A nanobody against a Rhizobium beta-lactamase hydrolase domain-containing protein

The surface this nanobody covers takes in the target's N-terminus, a short helix nearby and several neighbouring loops, a mixture of polar and hydrophobic patches. The target is a beta-lactamase hydrolase domain-containing protein from an unclassified Rhizobium, and the sequence may represent just one domain of it. All structures and outcomes here are computer predictions of binding, not measurements.

Target: MHQIDTNYFVSGQISAEQLAALKDAGFSAVCCMRPDGEGFGQTPFAEIEAAAKALGMKAYYLPVAGGSVPMQHASTLKALLRAEKGKILGYCASGNRSSMLYQLARQAAA

Starting nanobody: QVQLVESGGGLVQVGGSLRLSCVVSGSTFSGADIGWYRQAPGKRREMVADIMGEDFILYAGSVKGRFTISRDNAKKTSYLQMNNVKPEDTGVYYCRLTDDNTYWGQGTQVTVSS

Modelled complex:
Amino acid sequence: MHQIDTNYFVSGQISAEQLAALKDAGFSAVCCMRPDGEGFGQTPFAEIEAAAKALGMKAYYLPVAGGSVPMQHASTLKALLRAEKGKILGYCASGNRSSMLYQLARQAAA
Amino acid sequence: QVQLVESGGGLVQVGGSLRLSCVVSGSTFSGADIGWYRQAPGKRREMVADIMGEDFILYAGSVKGRFTISRDNAKKTSYLQMNNVKPEDTGVYYCRLTDDNTYWGQGTQVTVSS
Repeated sequence: MHQIDTNYFVSGQISAEQLAALKDAGFSAVCCMRPDGEGFGQTPFAEIEAAAKALGMKAYYLPVAGGSVPMQHASTLKALLRAEKGKILGYCASGNRSSMLYQLARQAAA
Repeated sequence: QVQLVESGGGLVQVGGSLRLSCVVSGSTFSGADIGWYRQAPGKRREMVADIMGEDFILYAGSVKGRFTISRDNAKKTSYLQMNNVKPEDTGVYYCRLTDDNTYWGQGTQVTVSS
């Protein structure tokens, strides 16, 4: 896990069982940037979303596949970065796509 | 082919200590997430402790201050030191490795007796 900015962190794949501990560590939202079905043993986003809802955390599905990062996802992430008071975790397979989407979100029009 | 082998489980008295080991083969191990999860009969599997990358550690609230997770990248091994064990710590303990993929061990039984 790596801190990218004051309230934005990136990681590889997470599981539903980690969300309670992430909430206790000050995370209020998770953003899935990994399309479902990408890797062996990958937890589907629906499980992450259900666990987050049960804990009062927000979960967003902003998948990044292939060579281009969707500008709509960058705009959504920018809005989340402004609205959330707690820490945000962006995750994919390794965190690299989550870092790239953050950089694009910083450049997105207000 | 990635394999995870847990060991060190067994019978332990309330208040006692036990150390679990997970040896990983077929993986680089360094930089991957490594964690310990447990399942009691009739209950959902829960996270016990997880090292996300090299230095970000999560603990379940029920084990904070009693359990310590560690990793030795040279040995491709994770340890779970279980101190001051309680009856609710009884279950099958699994290690999990996550890189691009997620792999589970077969589990080791821990039984806490009074």

Numbering is sequential along each chain, with no antibody scheme applied. At the start, the binder's framework residues Tyr37, Arg45 and Met47 lie against the target's helix around Glu17. CDR2 spans the target's Met1 and the helix residues Gln18, Ala21 and Leu22, while CDR3 reaches its Ser15, Arg34, Phe40 and Gly41. Each round makes one or two substitutions in the best design so far, called the parent, and is compared with it.

Round 1. Gly53Trp in CDR2 and Thr102Ser in CDR3 together come out far behind in the prediction. Gly53 only grazes the target's Met1, whereas tryptophan rests against its His2 and hydrogen bonds to it. Ser102 keeps threonine's backbone hydrogen bond with target Phe40 and its contact with Gly41. Elsewhere, the binder's Tyr37 gains a hydrogen bond to target Ser15, and its Met47 leaves target Ala21. These contacts do not explain so large a setback, and neither substitution is kept.

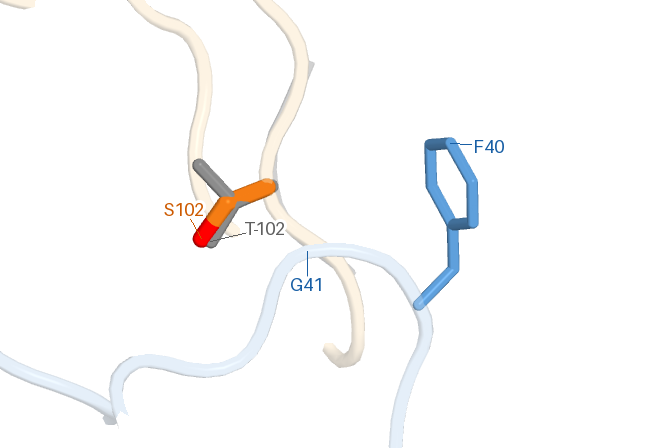
Thr102Ser beside target Phe40 and Gly41, with the old side chain in gray, the new one in orange and the target's residues in blue. These views use one predicted model apiece and draw its polar contacts as dashes; the text goes by what most predictions agree on, which may be fewer bonds.

Round 2. Phe56Leu, alone in CDR2, puts the design far behind in the prediction. The parent's phenylalanine lies against the target's Met1, and with leucine the binder can no longer be placed reliably. Both side chains are hydrophobic, so hydrophobicity alone seems insufficient. Methionine sits well against a flat aromatic ring, which leucine cannot supply.

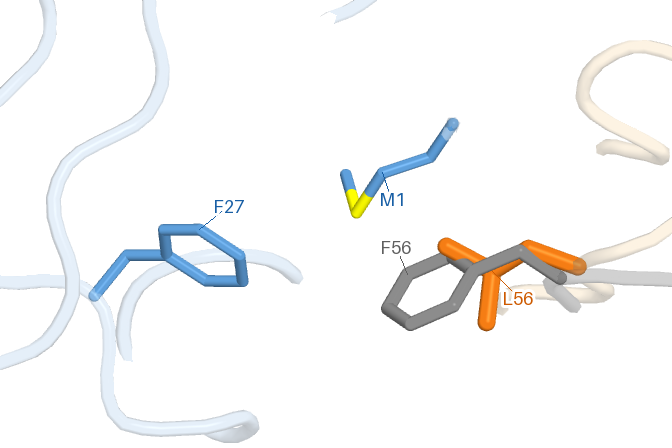
Phe56Leu with target Met1 and Phe27.

Round 3. With Phe56Ile in CDR2 and Asp100Val in CDR3, the prediction comes out far behind the parent's. Phe56 had covered target Met1 and Asp100 had made a backbone hydrogen bond to target Arg34, but the variant has no dependable binding position. Given round 2, losing the ring could be enough, although valine's share is unknown.

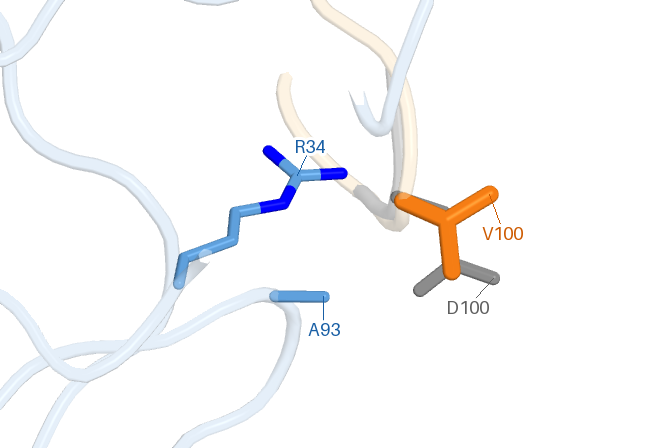
Asp100Val with target Arg34 and Ala93.

Round 4. The pair Asp33Gln in CDR1 and Leu58Trp in CDR2 lands far behind in the prediction. In the parent, Asp33 just brushes target Gln13, and Leu58 nestles against Ala21 and Leu22 on the target's helix. The variant's placement is too uncertain for contacts to be read. Tryptophan may be too bulky for that patch, but the glutamine could also be responsible.

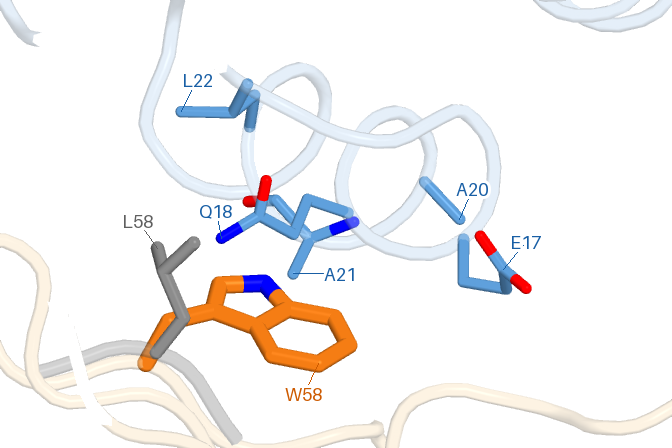
Leu58Trp, laid onto the parent's pose, with target Gln18, Ala21 and Leu22.

Round 5. Ala32Ile, a single substitution in CDR1, comes out ahead in the prediction. Neither residue makes lasting contact with the target. The binder's Tyr37 gains a hydrogen bond to target Ser15 and its Met47 loses target Ala21, but both shifts also occur in round 1, so they hardly explain the gain. The larger side chain may help by supporting the binder's own loops. Ile32 is carried forward in the new parent.

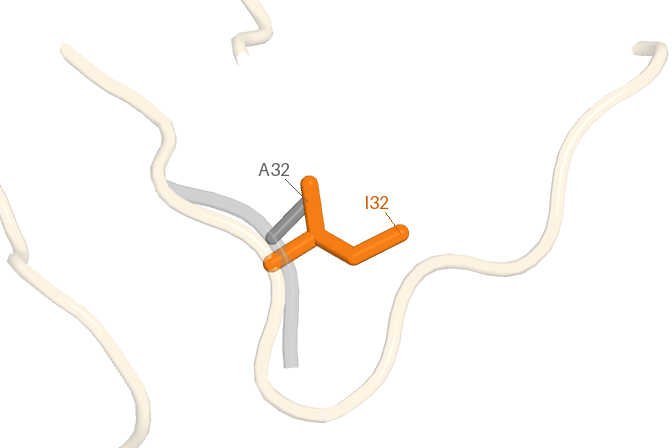
Ala32Ile, with no target residue close enough to be drawn.

Round 6. Combining Asp33Arg in CDR1 with Thr98Ser in CDR3 leaves the design far behind in the prediction. Both original residues face target Gln13, Asp33 at a glancing distance and Thr98 in direct contact. No reliable complex emerges for the variant. Reversing a charge at the rim of the interface and removing threonine's methyl group are both plausible causes.

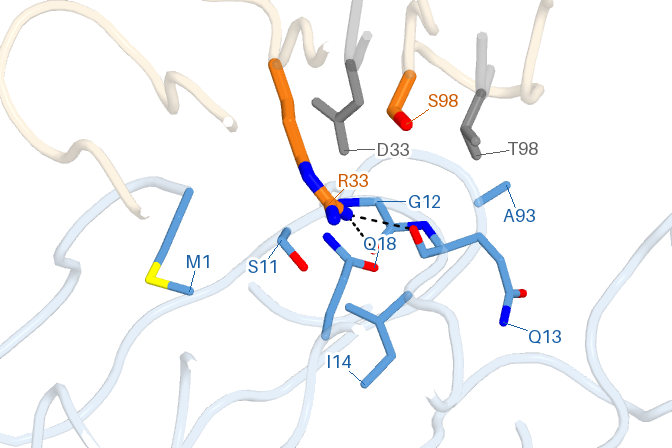
Asp33Arg and Thr98Ser near target Met1, Gln13 and Gln18.

Round 7. Phe56Tyr in CDR2, paired with Thr102Ser in CDR3, comes out far behind in the prediction. Tyrosine still covers target Met1, and serine retains the backbone hydrogen bond with target Phe40 and the contact with Gly41. The binder's Arg96 gains a hydrogen bond to target Ser15, while its Leu58 loses touch with target Gln18. So little changes that the contacts leave the result unexplained. Ser102 also features in round 1, but neither round tests it alone.

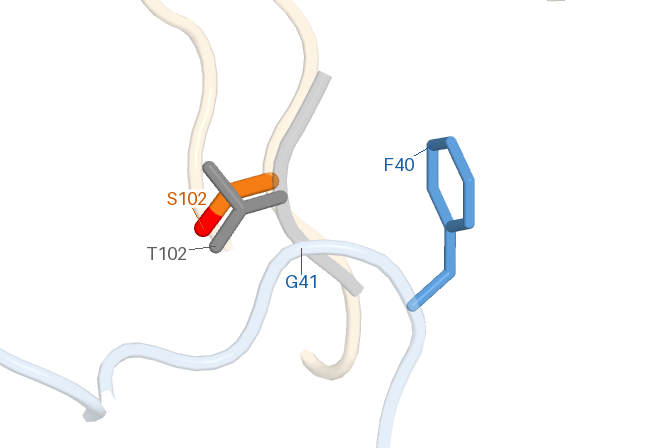
Thr102Ser with target Phe40 and Gly41.

Round 8. Asp33Lys in CDR1 and Asp99Leu in CDR3 drop the design far behind in the prediction. The aspartates only skim the target, at Gln13 and Ala93 respectively, yet without them the binder finds no settled position. Residues at the margin can still influence loop shape or charge balance, and this pair makes the binder considerably more positive.

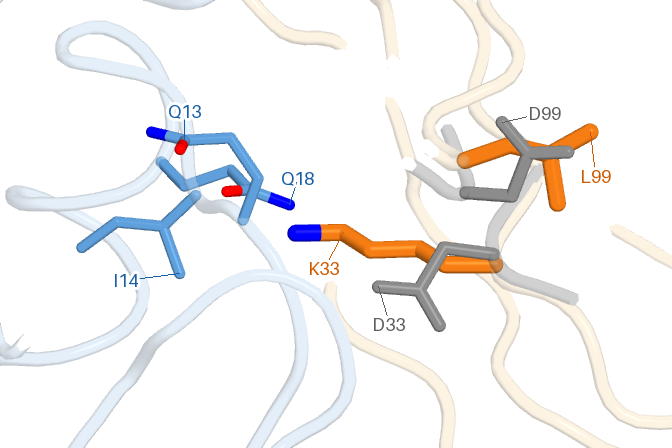
Asp99Leu and Asp33Lys, laid onto the parent's pose, with target Gln13, Ile14 and Gln18.

Round 9. On its own, Asn101Arg in CDR3 comes out far behind in the prediction. Asparagine lies against target Phe40 and hydrogen bonds to its backbone, whereas arginine keeps no consistent contact. Other contacts rearrange too, with the binder's Phe56 reaching target Phe27 and its Thr98 leaving target Gln13. In this parent, a short polar side chain appears to fit the target's loop in a way that a long, charged one cannot.

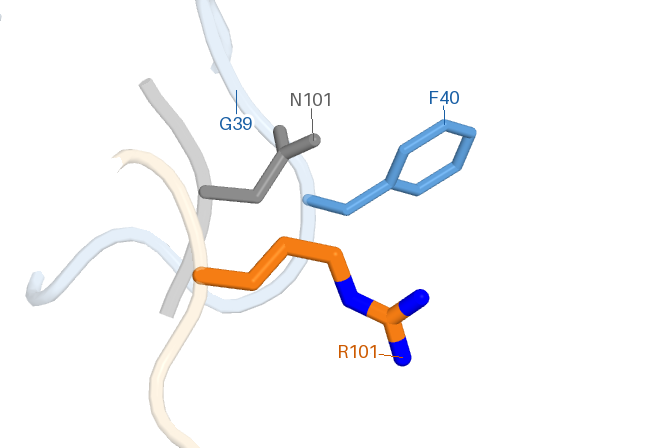
Asn101Arg with target Gly39 and Phe40.

Round 10. The prediction for Asp50Gly in CDR2 falls far behind the parent's. Aspartate's carboxylate can accept a hydrogen bond from the amide of target Gln18, while glycine has no side chain and loses that contact. No other contact is gained or lost, which points to this bond as important, though glycine's flexibility may add to the cost.

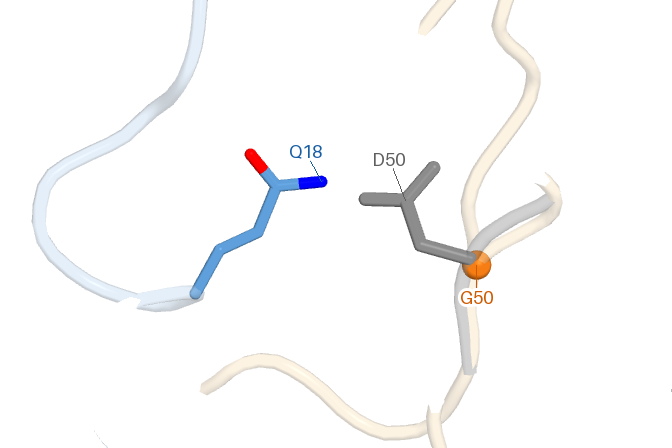
Asp50Gly with target Gln18.

Round 11. Asp100Gly and Thr102Asp, both in CDR3, come out ahead in the prediction. Gly100 preserves the hydrogen bond to target Arg34, since a backbone bond needs no side chain. Asp102 likewise keeps the backbone bond with target Phe40 and the contact with Gly41. The binder's Arg96 gains a hydrogen bond to the backbone of target Gln13, while its Thr98 and Leu58 lose contact with target Gln13 and Gln18 respectively. The loop may be settling more comfortably, but neither substitution can take the credit alone. Both join Ile32 in the parent.

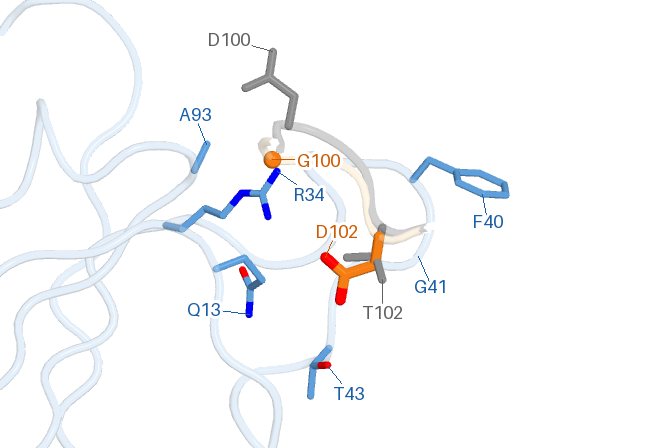
Thr102Asp and Asp100Gly with target Arg34, Phe40 and Gly41.

Round 12. Asn101Pro with Asp102Leu, neighbours in CDR3, ends up far behind in the prediction. Both parent residues hydrogen bond to the backbone of target Phe40, and the variant cannot be positioned with any certainty. Proline restricts the main chain and lacks an amide hydrogen, so it may distort this stretch, although leucine's effect cannot be separated out.

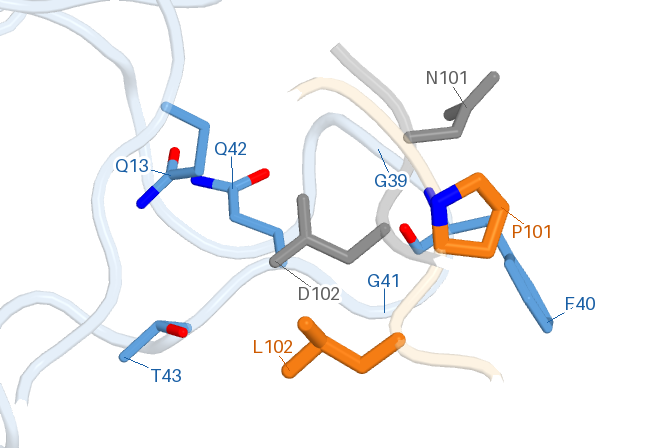
Asn101Pro and Asp102Leu, laid onto the parent's pose, with target Gly39, Phe40 and Gly41.

Round 13. Gly100Arg and Asp102Phe in CDR3 move the design ahead in the prediction. Arg100 keeps the backbone bond to target Arg34 and adds contact with Ala93, though it sits near the like charge of the target's Arg97. Phe102 gives up target Phe40 and Gly41 to lie across Gln13, Ile14 and Ser15. The binder's Arg96 trades its bond to target Gln13 for bonds to Ser15 and Gln18, its Met47 regains target Ala21, and its Tyr37 leaves target Ser15. Burying a broad ring plausibly helps, but the substitutions arrive together. This design becomes the parent.

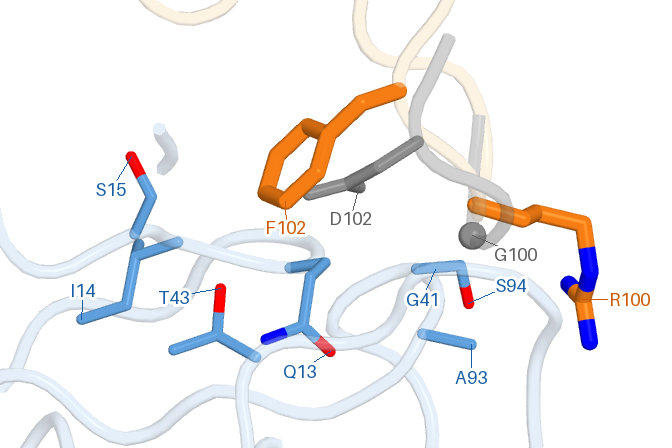
Asp102Phe and Gly100Arg with target Gln13, Ile14, Ser15 and Ala93.

Round 14. Arg100Glu and Phe102Tyr in CDR3 come out behind in the prediction. Glutamate keeps the contacts with target Arg34 and Ala93 and removes the like-charge pairing with Arg97. Tyrosine stays against target Gln13 and hydrogen bonds to Thr43 and the backbone of Ile14, but loses the ring's close fit against Ile14 and Ser15. The binder's Arg96 also loses target Gln18, and its Thr98 loses target Gln13. The new polar bonds and better charge match apparently fail to repay those losses.

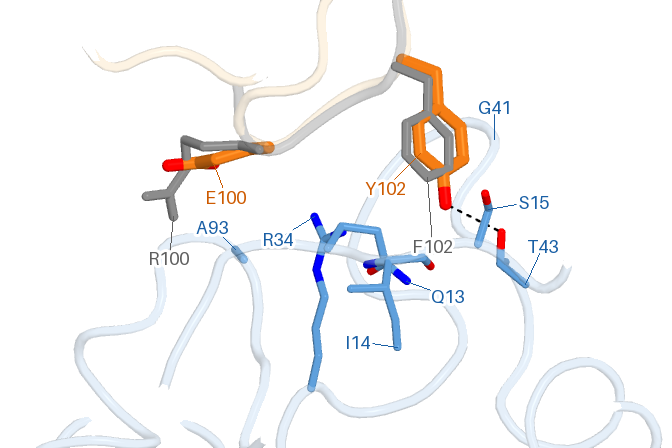
Phe102Tyr and Arg100Glu with target Gln13, Ile14, Arg34, Thr43 and Ala93.

Round 15. With Thr98Val and Asn101Ser in CDR3, the design comes out about level in the prediction. Valine has threonine's shape and rests against target Gln13 just as it does, suggesting that the hydroxyl is dispensable. In this parent Asn101 only skirts target Arg34, Gly39 and Phe40, so serine, which grazes Phe40, has little to lose. The parent is retained.

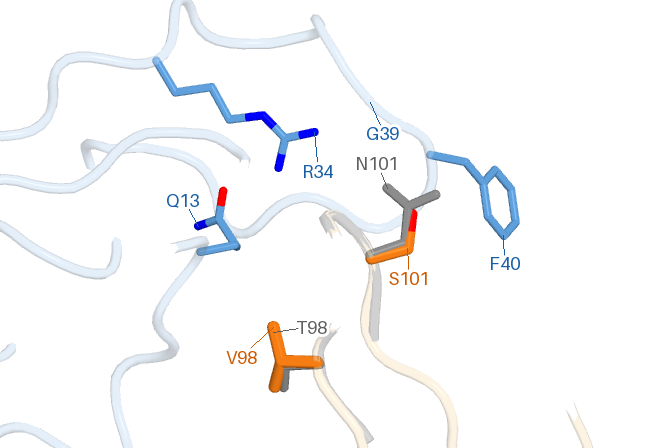
Thr98Val and Asn101Ser with target Gln13, Arg34, Gly39 and Phe40.

Round 16. Asn101Ser and Phe102Asn in CDR3 send the design far behind in the prediction. The ring that covered target Gln13, Ile14 and Ser15 is gone, and the binder has no trustworthy placement. Since Ser101 is tolerated alongside Val98 in round 15, Asn102 is the likelier cause. Smaller polar residues serve at 102 in earlier parents, so the reliance on a ring may be specific to this arrangement of the loop.

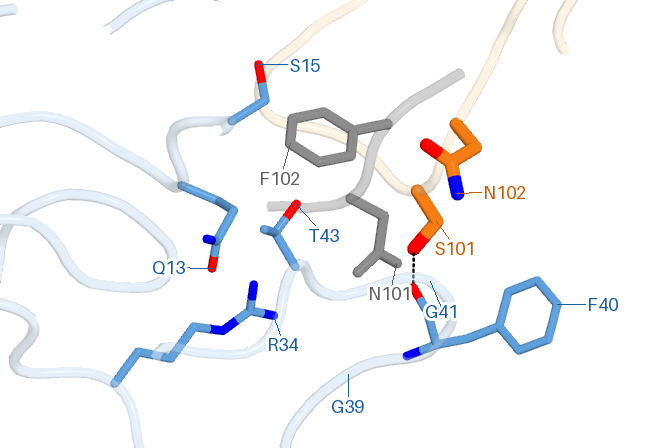
Phe102Asn and Asn101Ser with target Gln13, Ser15 and Phe40.

Round 17. The CDR2 pair Gly53Thr and Leu58Lys comes out far behind in the prediction. Gly53 had been at the fringe of target Met1 and Leu58 against target Ala21 and Leu22, but the variant's binding position is unresolved. Lysine brings charge to a hydrophobic patch, and threonine may strain a loop shaped around glycine. Either could account for the result.

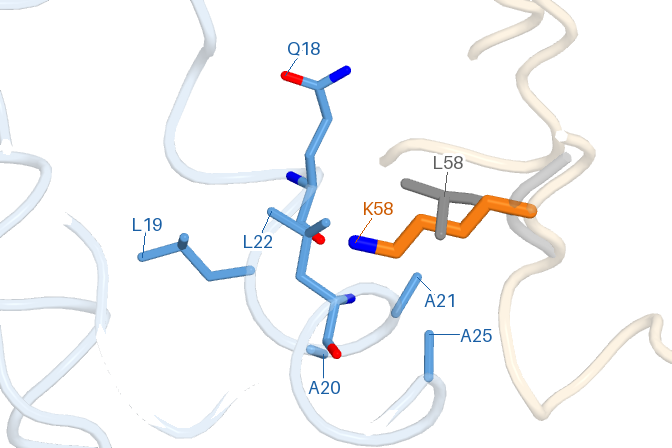
Leu58Lys, laid onto the parent's pose, with target Gln18, Ala21, Leu22 and Ala25.

Round 18. For Phe56Ile in CDR2 with Arg100Leu in CDR3, the prediction is far behind the parent's. Phe56 here touches both Met1 and Phe27 of the target, and Arg100 meets its Arg34 and Ala93. The variant yields no convincing complex, as in rounds 2 and 3, where position 56 also loses its ring. That makes isoleucine the main suspect without clearing leucine.

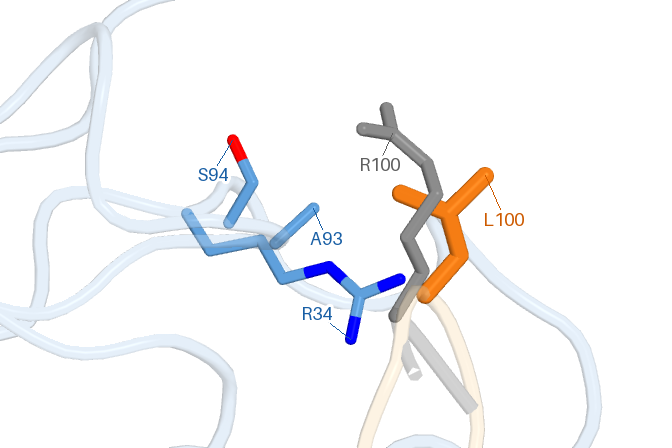
Arg100Leu with target Arg34, Ala93 and Ser94.

Round 19. Asp33Asn in CDR1 and Asn101Phe in CDR3 come out behind in the prediction. Position 33 remains peripheral, brushing target Met1 and now Ser11. Phe101 makes firmer contact with target Phe40 than asparagine did, and the binder's Phe56 gains target Phe9. However, the binder's Arg96 loses its hydrogen bond to target Gln18, as in round 14, which may outweigh the added aromatic contacts. Neither substitution is kept.

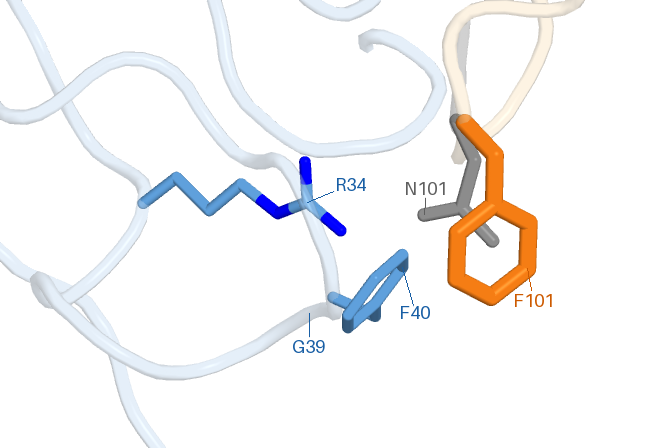
Asn101Phe with target Arg34, Gly39 and Phe40.

The best design overall is the one from round 13, which differs from the start by Ala32Ile, Asp100Arg and Thr102Phe. It comes out far ahead of the starting nanobody in the prediction, and its modelled interface is confident.

Final nanobody: QVQLVESGGGLVQVGGSLRLSCVVSGSTFSGIDIGWYRQAPGKRREMVADIMGEDFILYAGSVKGRFTISRDNAKKTSYLQMNNVKPEDTGVYYCRLTDRNFYWGQGTQVTVSS

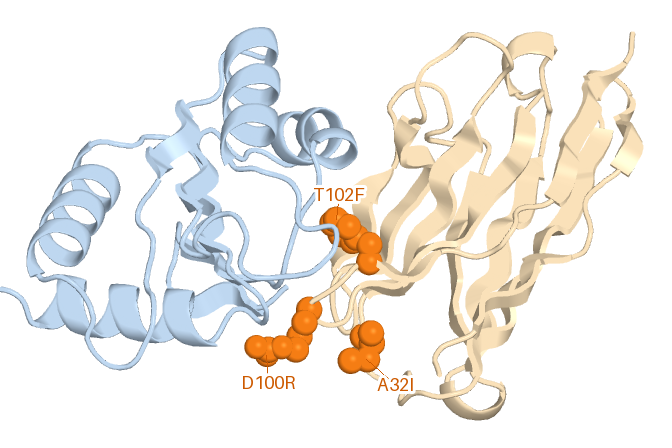
The whole final complex, with the target in pale blue, the binder in pale orange and the side chains that differ from the start as orange spheres.

Against this target, the predictions favor a binder that meets the helix with both polar and hydrophobic side chains. The target's Gln18 takes hydrogen bonds from the binder's Asp50 and Arg96, and Leu58 covers the target's Ala21 and Leu22. The framework's Tyr37, Arg45 and Met47 surround target Glu17, with Arg45 forming a salt bridge, though these three and Arg96 are never varied. At the target's N-terminus, the binder's Met52 pairs backbone to backbone with Met1, and phenylalanine is the favored residue at binder position 56.

In CDR3, the favored arrangement has Phe102 across target Gln13 to Ser15, a small branched residue at 98, and Arg100 beside target Ala93. The bond from position 100 to target Arg34 uses the backbone and survives very different side chains. In CDR1, isoleucine is favored over alanine at 32 despite making no lasting contact.

The clearest things to avoid are leucine at binder position 56, glycine at 50 and, while that residue engages target Phe40, arginine at 101. Replacing the binder's Asp33, Gly53 or Leu58 also fares poorly, though only ever in pairs. Extra hydrogen bonds or aromatic contacts do not by themselves improve predicted binding, particularly when existing contacts are given up to make them.